# Mutations in an antibody Fv against a halobacterial PadR-family regulator

The target is a PadR-family DNA-binding transcriptional regulator from Halobacteria, or possibly one domain of it: MSEVFFNLTGFQRDLLYVIADLQQPSGQSVKDAYEISSNAEISDARLYPNLDTLVDEGLLEKGNLDRRTNFYSITERGVEALGTRRTWEDKLLQTEEDQNSIPVSNRS

Starting Fv (each chain numbered sequentially; heavy residues carry H:, light residues L:, target residues no prefix): VH: QVQLQQWGAGLLKPSETLSLTCAVYGGSLSNSLLSWIRQPPGKGLEWIGEIRSSGIINYNPSLKSRVTMSVDTSKNQFSLKVSSVTAADTAVYFCARQVIGEEYSIVWGKGTTVTVSS VL: QSVLTQPPSASGTPGQRVSISCSGSSSNIERYDVWWYQQLPGTAPKLLIFINSYRPSGVPDRFSGSKSGTSASLAISGLRSEDEADYYCAAREVGLGAWVFGTGTKVTVL

Modelled complex:
Amino acid sequence: MSEVFFNLTGFQRDLLYVIADLQQPSGQSVKDAYEISSNAEISDARLYPNLDTLVDEGLLEKGNLDRRTNFYSITERGVEALGTRRTWEDKLLQTEEDQNSIPVSNRS
Amino acid sequence: QVQLQQWGAGLLKPSETLSLTCAVYGGSLSNSLLSWIRQPPGKGLEWIGEIRSSGIINYNPSLKSRVTMSVDTSKNQFSLKVSSVTAADTAVYFCARQVIGEEYSIVWGKGTTVTVSS
Amino acid sequence: QSVLTQPPSASGTPGQRVSISCSGSSSNIERYDVWWYQQLPGTAPKLLIFINSYRPSGVPDRFSGSKSGTSASLAISGLRSEDEADYYCAAREVGLGAWVFGTGTKVTVL
Repeated sequence: MSEVFFNLTGFQRDLLYVIADLQQPSGQSVKDAYEISSNAEISDARLYPNLDTLVDEGLLEKGNLDRRTNFYSITERGVEALGTRRTWEDKLLQTEEDQNSIPVSNRS
Repeated sequence: QVQLQQWGAGLLKPSETLSLTCAVYGGSLSNSLLSWIRQPPGKGLEWIGEIRSSGIINYNPSLKSRVTMSVDTSKNQFSLKVSSVTAADTAVYFCARQVIGEEYSIVWGKGTTVTVSS
Repeated sequence: QSVLTQPPSASGTPGQRVSISCSGSSSNIERYDVWWYQQLPGTAPKLLIFINSYRPSGVPDRFSGSKSGTSASLAISGLRSEDEADYYCAAREVGLGAWVFGTGTKVTVL
């Protein structure tokens, strides 16, 4: 179980999912996508420090587009953390069709 | 600096399995997004799928049922299989490697021509 | 499956400006960044533009990209004979987790 995901704020978790979907977005692209999904505006002053926290945790990598603009990419560690979290969530929510599937005979 | 070499069988009969391999030289597979793209003769590009060096995969939904990708980090290689081929799978197949890092970079292999006889 | 629509061809004389459109939808270009590739005859594609308007190292600044709404555009200023190639846009598609490519534009230098 990845403990890093439990220590993130809800906003940081949301950003991680948004970036995983966008793959290599600029900070502005992350902002736009989050605002659409949440139906709320966020400030640069809230956004960028939280992106930097995700970079410091090794969940994102930060690259440069130009002198003022960065892009963000989910790392292997970040993808693994999301996958581990999703598996944990499925266990707690008990996906009955997956848990209760009758073994299909794999006999030819 | 980074270069990709790709190989595999170029002539197939219908219903056979296409198998291609791509090797990375001059860099490791770490923090890489590894892709296969194909281009039928005289037509445009079609993305087949991508695999991370960790083995996490995302396939083109229209091909998902027939496609398998894999990575072998010990050999610095990644592979594509397409089962149950038909003449519609005739194309040049490209591998590509995208580095996750401070400067955006993607390198393509030179392509492998695959022909499926009708 | 969604597709990004490009004009099949564009042409110009050396020194002219050529623009290539890429028409998409709310499920791709409106939400996701646009990428442009150049494919010289008989070769693999090469990245020209990423994230709508940025050039990787080694791509001349006479190549420029822009995006507005559901459409994107690649412009080649100061057209040169070596620019004769096929050009493709690309973007992600929402809900599919997939990349989609444009139909391609053949640029001819007259």

Every structure and binding verdict here comes from prediction rather than measurement.

1. What is your verdict on L:R31Y/L:D33Q: a help, a hindrance, or neither for binding? A large hindrance, by prediction. In CDR-L1 of the starting design, L:R31 grazes L22 and L:D33 hydrogen-bonds to S29. The variant cannot be placed reliably on the target, so its contacts are unknown. The longer glutamine may miss the serine, or the tyrosine may fit poorly, but the two effects cannot be separated. The starting design remains the current lead.

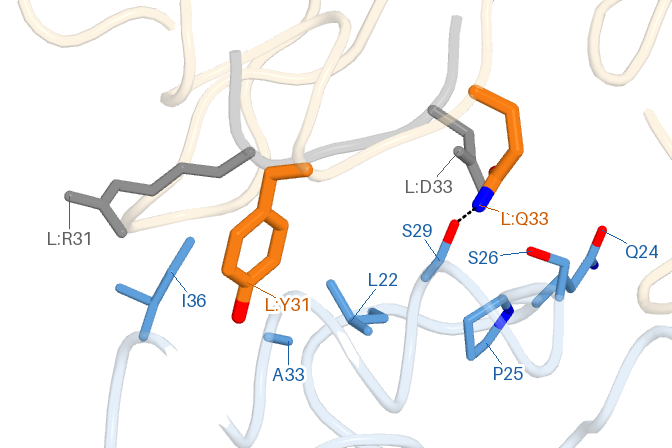
L:R31Y/L:D33Q near target L22, S26 and S29, with old side chains gray, new ones orange and target residues blue. These views use one predicted model apiece and draw its polar contacts as dashes; the text counts only contacts that most of the models share.

2. Does the H:S54Y variant bind more tightly or more loosely than the current lead? More loosely, the prediction says. The small hydroxyl of H:S54, in CDR-H2, hydrogen-bonds to E76, whereas with tyrosine no dependable binding arrangement emerges. Tyrosine also has a hydroxyl, but carries it beyond a rigid ring that is probably too large here. Serine stays.

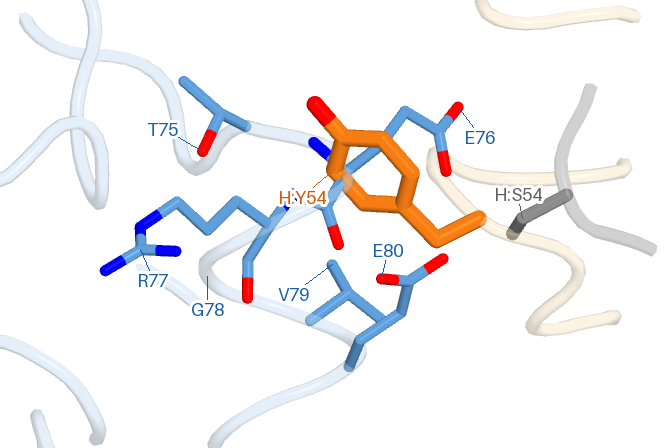
H:S54Y laid onto the earlier pose, near target E76, V79 and E80.

3. Would L:D33H/L:F50L be a gain or a loss for binding? A heavy predicted loss. The pair replaces the aspartate that bonds to S29 and the framework phenylalanine that rests against L65, and the variant's position becomes uncertain. Histidine gives up the negative charge and leucine the flat aromatic face. Either could matter, and neither mutation is kept.

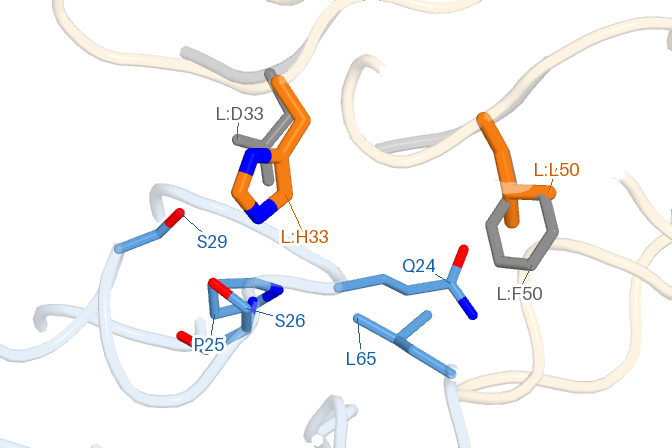
L:D33H/L:F50L laid onto the earlier pose, near target S26, S29 and L65.

4. Compared with the current lead, does L:R31E improve binding? No, predicted binding declines sharply. L:R31 only brushes L22, yet glutamate here leaves the Fv without a convincing fit. So faint a contact does not explain the result. The charge reversal might, since this part of the target carries acidic residues such as D21 and D32. Arginine is retained.

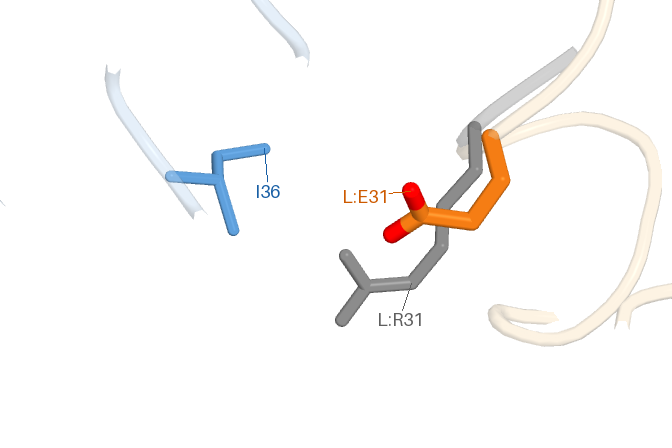
L:R31E laid onto the earlier pose, near target I36.

5. Is H:I56V/H:Y104S a help, a hindrance, or neither? A severe hindrance to computed binding. H:I56 in CDR-H2 lies against V79, and H:Y104 in CDR-H3 against Q24 and F71. Both mutations shorten a packing side chain, by one carbon and by a whole ring respectively, and no trustworthy complex results. Lost packing is a plausible cause, though the blame cannot be divided. The lead is unchanged.

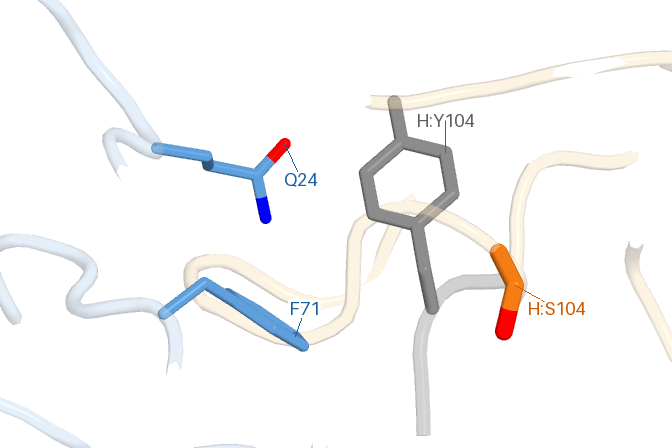
H:Y104S laid onto the earlier pose, near target Q24 and F71.

6. Would you expect H:I100N/H:Y104N to bind more tightly or more loosely than the current lead? More loosely, as modelled. In CDR-H3, H:I100 touches E61 and S73; asparagine keeps the S73 contact and bonds to the I74 backbone. H:N104 loses the tyrosine's hold on Q24 and F71. Elsewhere, H:N31, H:S54 and H:G101 gain hydrogen bonds, while H:E102 loses its backbone bond to N64. The new polar contacts apparently fail to repay the losses, and the pair is dropped.

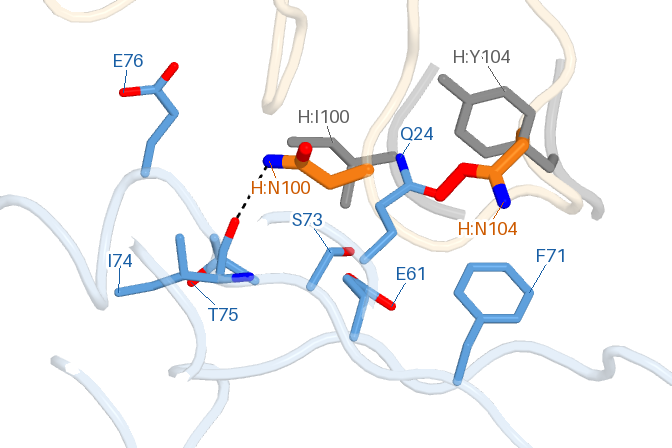
H:I100N/H:Y104N with target Q24, E61, F71, S73 and I74.

7. Is H:E103P/L:G97S a gain or a loss? A predicted gain, and the variant becomes the current lead. In CDR-H3, H:E103 hardly reaches F71, whereas proline nestles against both Q24 and F71. In CDR-L3, L:G97 has no lasting contact, whereas serine bonds to D21 through backbone and side chain. The Fv shifts, bringing H:L33 onto Q23 and L:R31 onto D32 and I36. It gives up the H:E102 bond to N64, the H:Y104 contact with Q24 and the L:Y32 bond to D21. Proline may steady its loop and serine suits a carboxylate, but this step cannot apportion the credit.

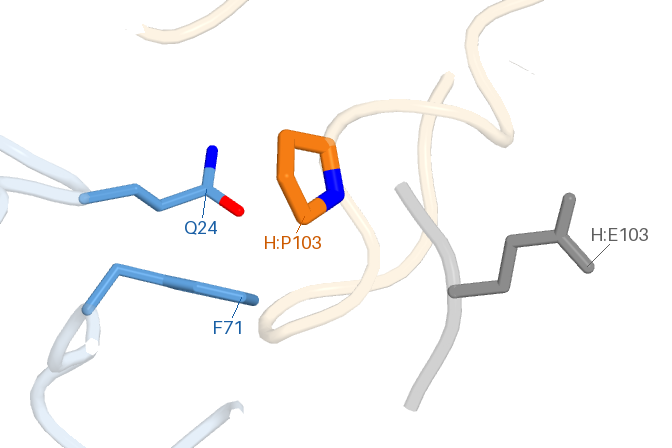
H:E103P near target Q24 and F71, with the old binder laid onto the new pose.

8. Does H:S54N improve on the current lead? No, predicted binding is on a par. Asparagine leans on E76 instead of hydrogen-bonding to it, and the H:R52 salt bridge to E76 also disappears. The contacts do not show why this costs so little. Set beside step 2, the result suggests room for a modest polar side chain but not a bulky ring. The lead keeps serine.

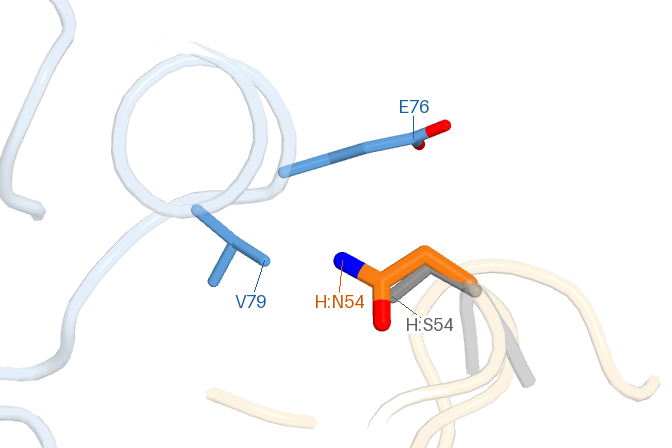
H:S54N with target E76 and V79.

9. How would you judge H:Q98T: help, hindrance, or neither? A help to predicted binding, and it is carried forward. H:Q98 in CDR-H3 hydrogen-bonds to Q24, which threonine only skims. L:Y32 also loses contacts with the L22 backbone and P25, and L:V94 leaves L22. These losses do not account for an improvement. Perhaps the compact, branched threonine supports the loop better than a flexible glutamine.

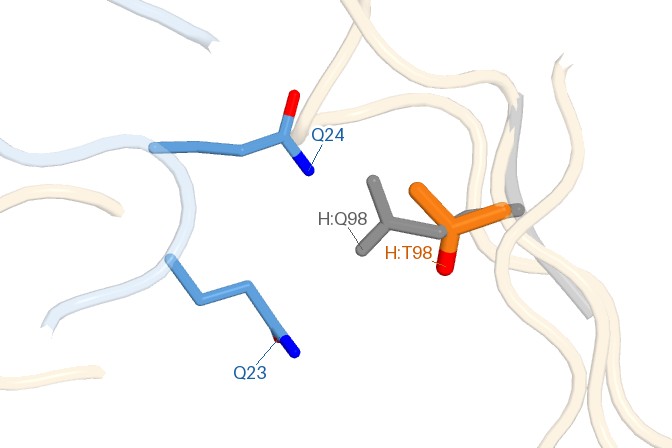
H:Q98T with target Q23 and Q24.

10. Does the reversion L:S97G bind more tightly or more loosely than the current lead? It is expected to bind more loosely. Glycine preserves the backbone hydrogen bond to D21 but has no hydroxyl for the side-chain bond. This isolates one mutation from step 7: serine contributes in its own right, probably through that bond and perhaps by restraining the loop. It stays.

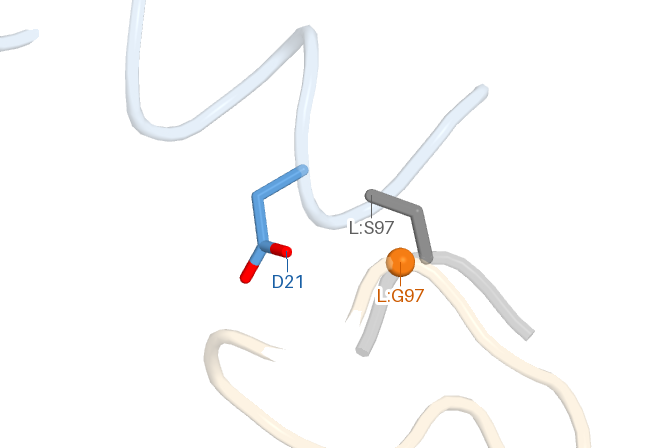
L:S97G with target D21.

11. Would H:N31Y/L:D33E bring a gain or a loss? A large loss in modelled binding. H:N31 in CDR-H1 scarcely meets E61, while L:D33 in the current lead bonds to S29 and to both the backbone and side chain of S26. The variant has no reliable placement. Glutamate keeps the charge but may be too long for that network, although the added tyrosine could also be responsible. Both are discarded.

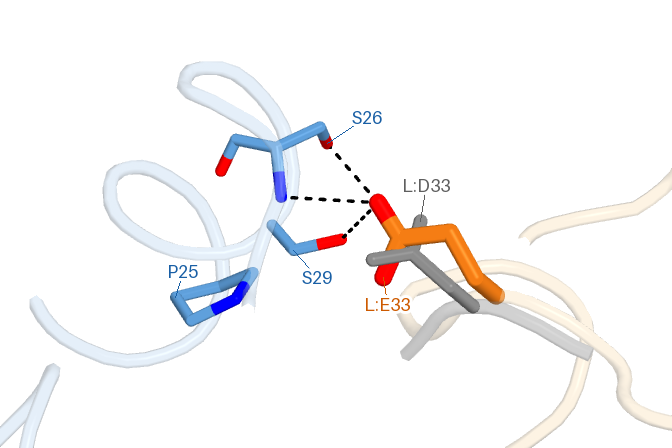
L:D33E with target P25, S26 and S29.

12. Is binding improved in the H:L33Y version? Yes, predicted binding improves, making this the current lead. Leucine at this CDR-H1 position contacts Q23, while tyrosine spans Q23 and Q24. H:R52 also settles against I74, though L:D33 loses its bond to S29. The broad ring likely offers the two glutamines a better surface to lie on.

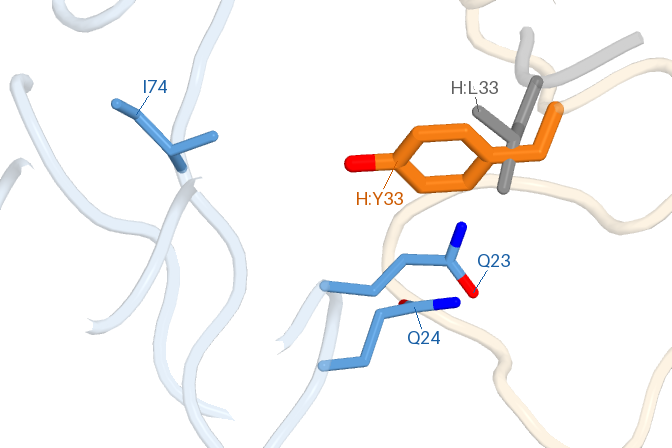
H:L33Y with target Q23, Q24 and I74.

13. Does L:E93D help, hinder, or do neither? It hinders predicted binding greatly. L:E93 in CDR-L3 makes only glancing contact with D21, and aspartate makes no persistent contact. The larger changes are nearby: L:G95 and L:S97 lose their backbone bonds to D21, and L:R92 leaves L22. D21 instead engages L:R31, through a salt bridge, and L:Y32. The longer glutamate may hold CDR-L3 in a shape that cradles D21, and it is retained.

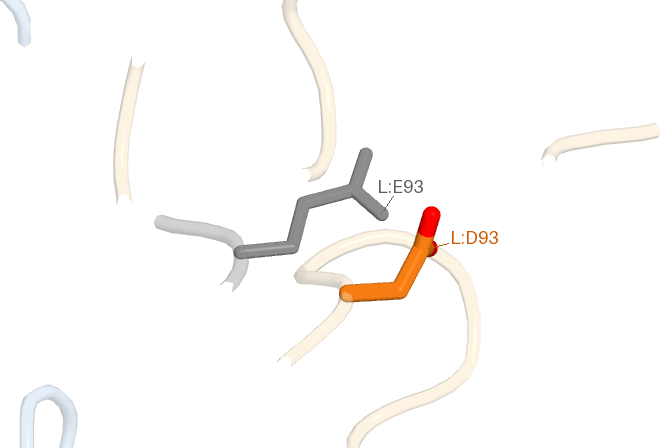
L:E93D, with no target residue close enough to be drawn.

14. Will H:Y33T bind more tightly or more loosely than the current lead? Far more loosely, by computation. Tyrosine covers Q23 and Q24, but threonine only just reaches Q23, and L:W99 also loses its packing there. Restored contacts of L:D33 with S29 and L:V94 with L22 do not compensate. The order of tyrosine, then leucine, then threonine suggests that side-chain surface matters here. Tyrosine stays.

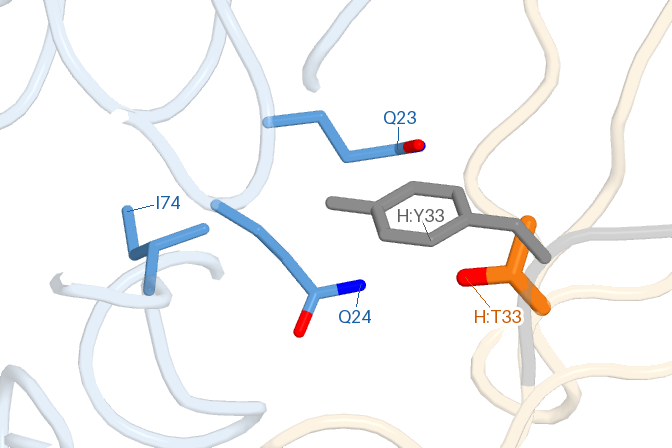
H:Y33T with target Q23, Q24 and I74.

15. Is H:Y33P/H:P103E a gain or a loss for binding? A steep predicted loss. H:P33 touches Q23 but not Q24, and H:E103 abandons the proline's contacts with Q24 and F71. The Fv shifts, and H:R52 loses I74 and its salt bridge to E76, although H:I100 and H:Y104 reach Q24 and L:D33 regains S29. Both mutations remove packing around Q24, so both may contribute. Neither is adopted.

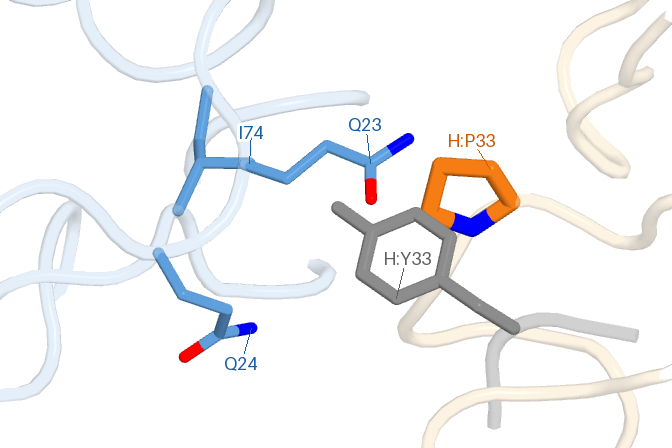
H:Y33P with target Q23, Q24 and I74.

16. Against the current lead, does L:Y32T improve binding? Yes, computed binding improves, and the mutation is kept. Tyrosine in CDR-L1 rests on L22, while threonine lightly touches L22 and S29. Neighbouring L:D33 recovers its hydrogen bond to S29, though Q23 loses packing from L:R92 and a hydrogen bond from L:W99. The smaller residue may let the loop sit closer to S29, but the mixed contacts leave the cause uncertain.

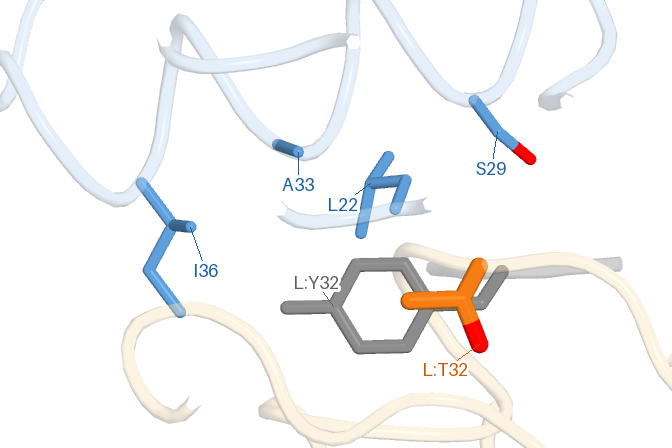
L:Y32T with target L22, S29, A33 and I36.

The best design overall carries H:L33Y/H:Q98T/H:E103P/L:Y32T/L:G97S and is predicted to bind far better than the start: VH: QVQLQQWGAGLLKPSETLSLTCAVYGGSLSNSYLSWIRQPPGKGLEWIGEIRSSGIINYNPSLKSRVTMSVDTSKNQFSLKVSSVTAADTAVYFCARTVIGEPYSIVWGKGTTVTVSS VL: QSVLTQPPSASGTPGQRVSISCSGSSSNIERTDVWWYQQLPGTAPKLLIFINSYRPSGVPDRFSGSKSGTSASLAISGLRSEDEADYYCAAREVGLSAWVFGTGTKVTVL

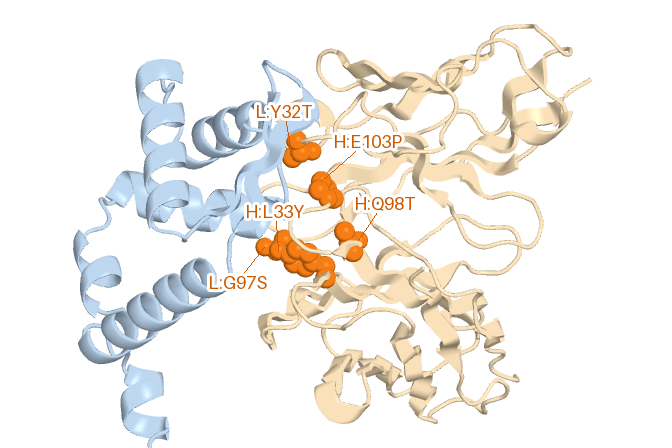
The whole final complex, with the target pale blue, the binder pale orange and side chains that differ from the start as orange spheres.

What, then, does this target want from a binder? Around Q23, Q24 and F71, the predictions favor rings that pack: tyrosine at H:33 and, on less direct evidence, proline at H:103, with H:E50 and L:W99 also meeting Q23. At D21 they favor the CDR-L3 backbone plus a serine hydroxyl at L:97, with glutamate at L:93 apparently supporting the loop. E76 pairs with the positive H:R52 and a small polar residue at H:54, while S26 and S29 bond to the short acidic L:D33. Hydrophobic side chains cover the remaining patches: H:I56 on V79, and L:F50, L:I51 and L:Y54 on L65, the last also bonding to D66 and T69. Compact threonines are preferred at H:98 and L:32, despite touching little.

The predictions disfavor a bulky ring at H:54, a small residue at H:33, an acid in place of L:R31, aspartate at L:93 and glycine at L:97. Replacing L:D33 or H:Y104 also fares poorly each time, though always alongside another mutation, so those cautions are less certain.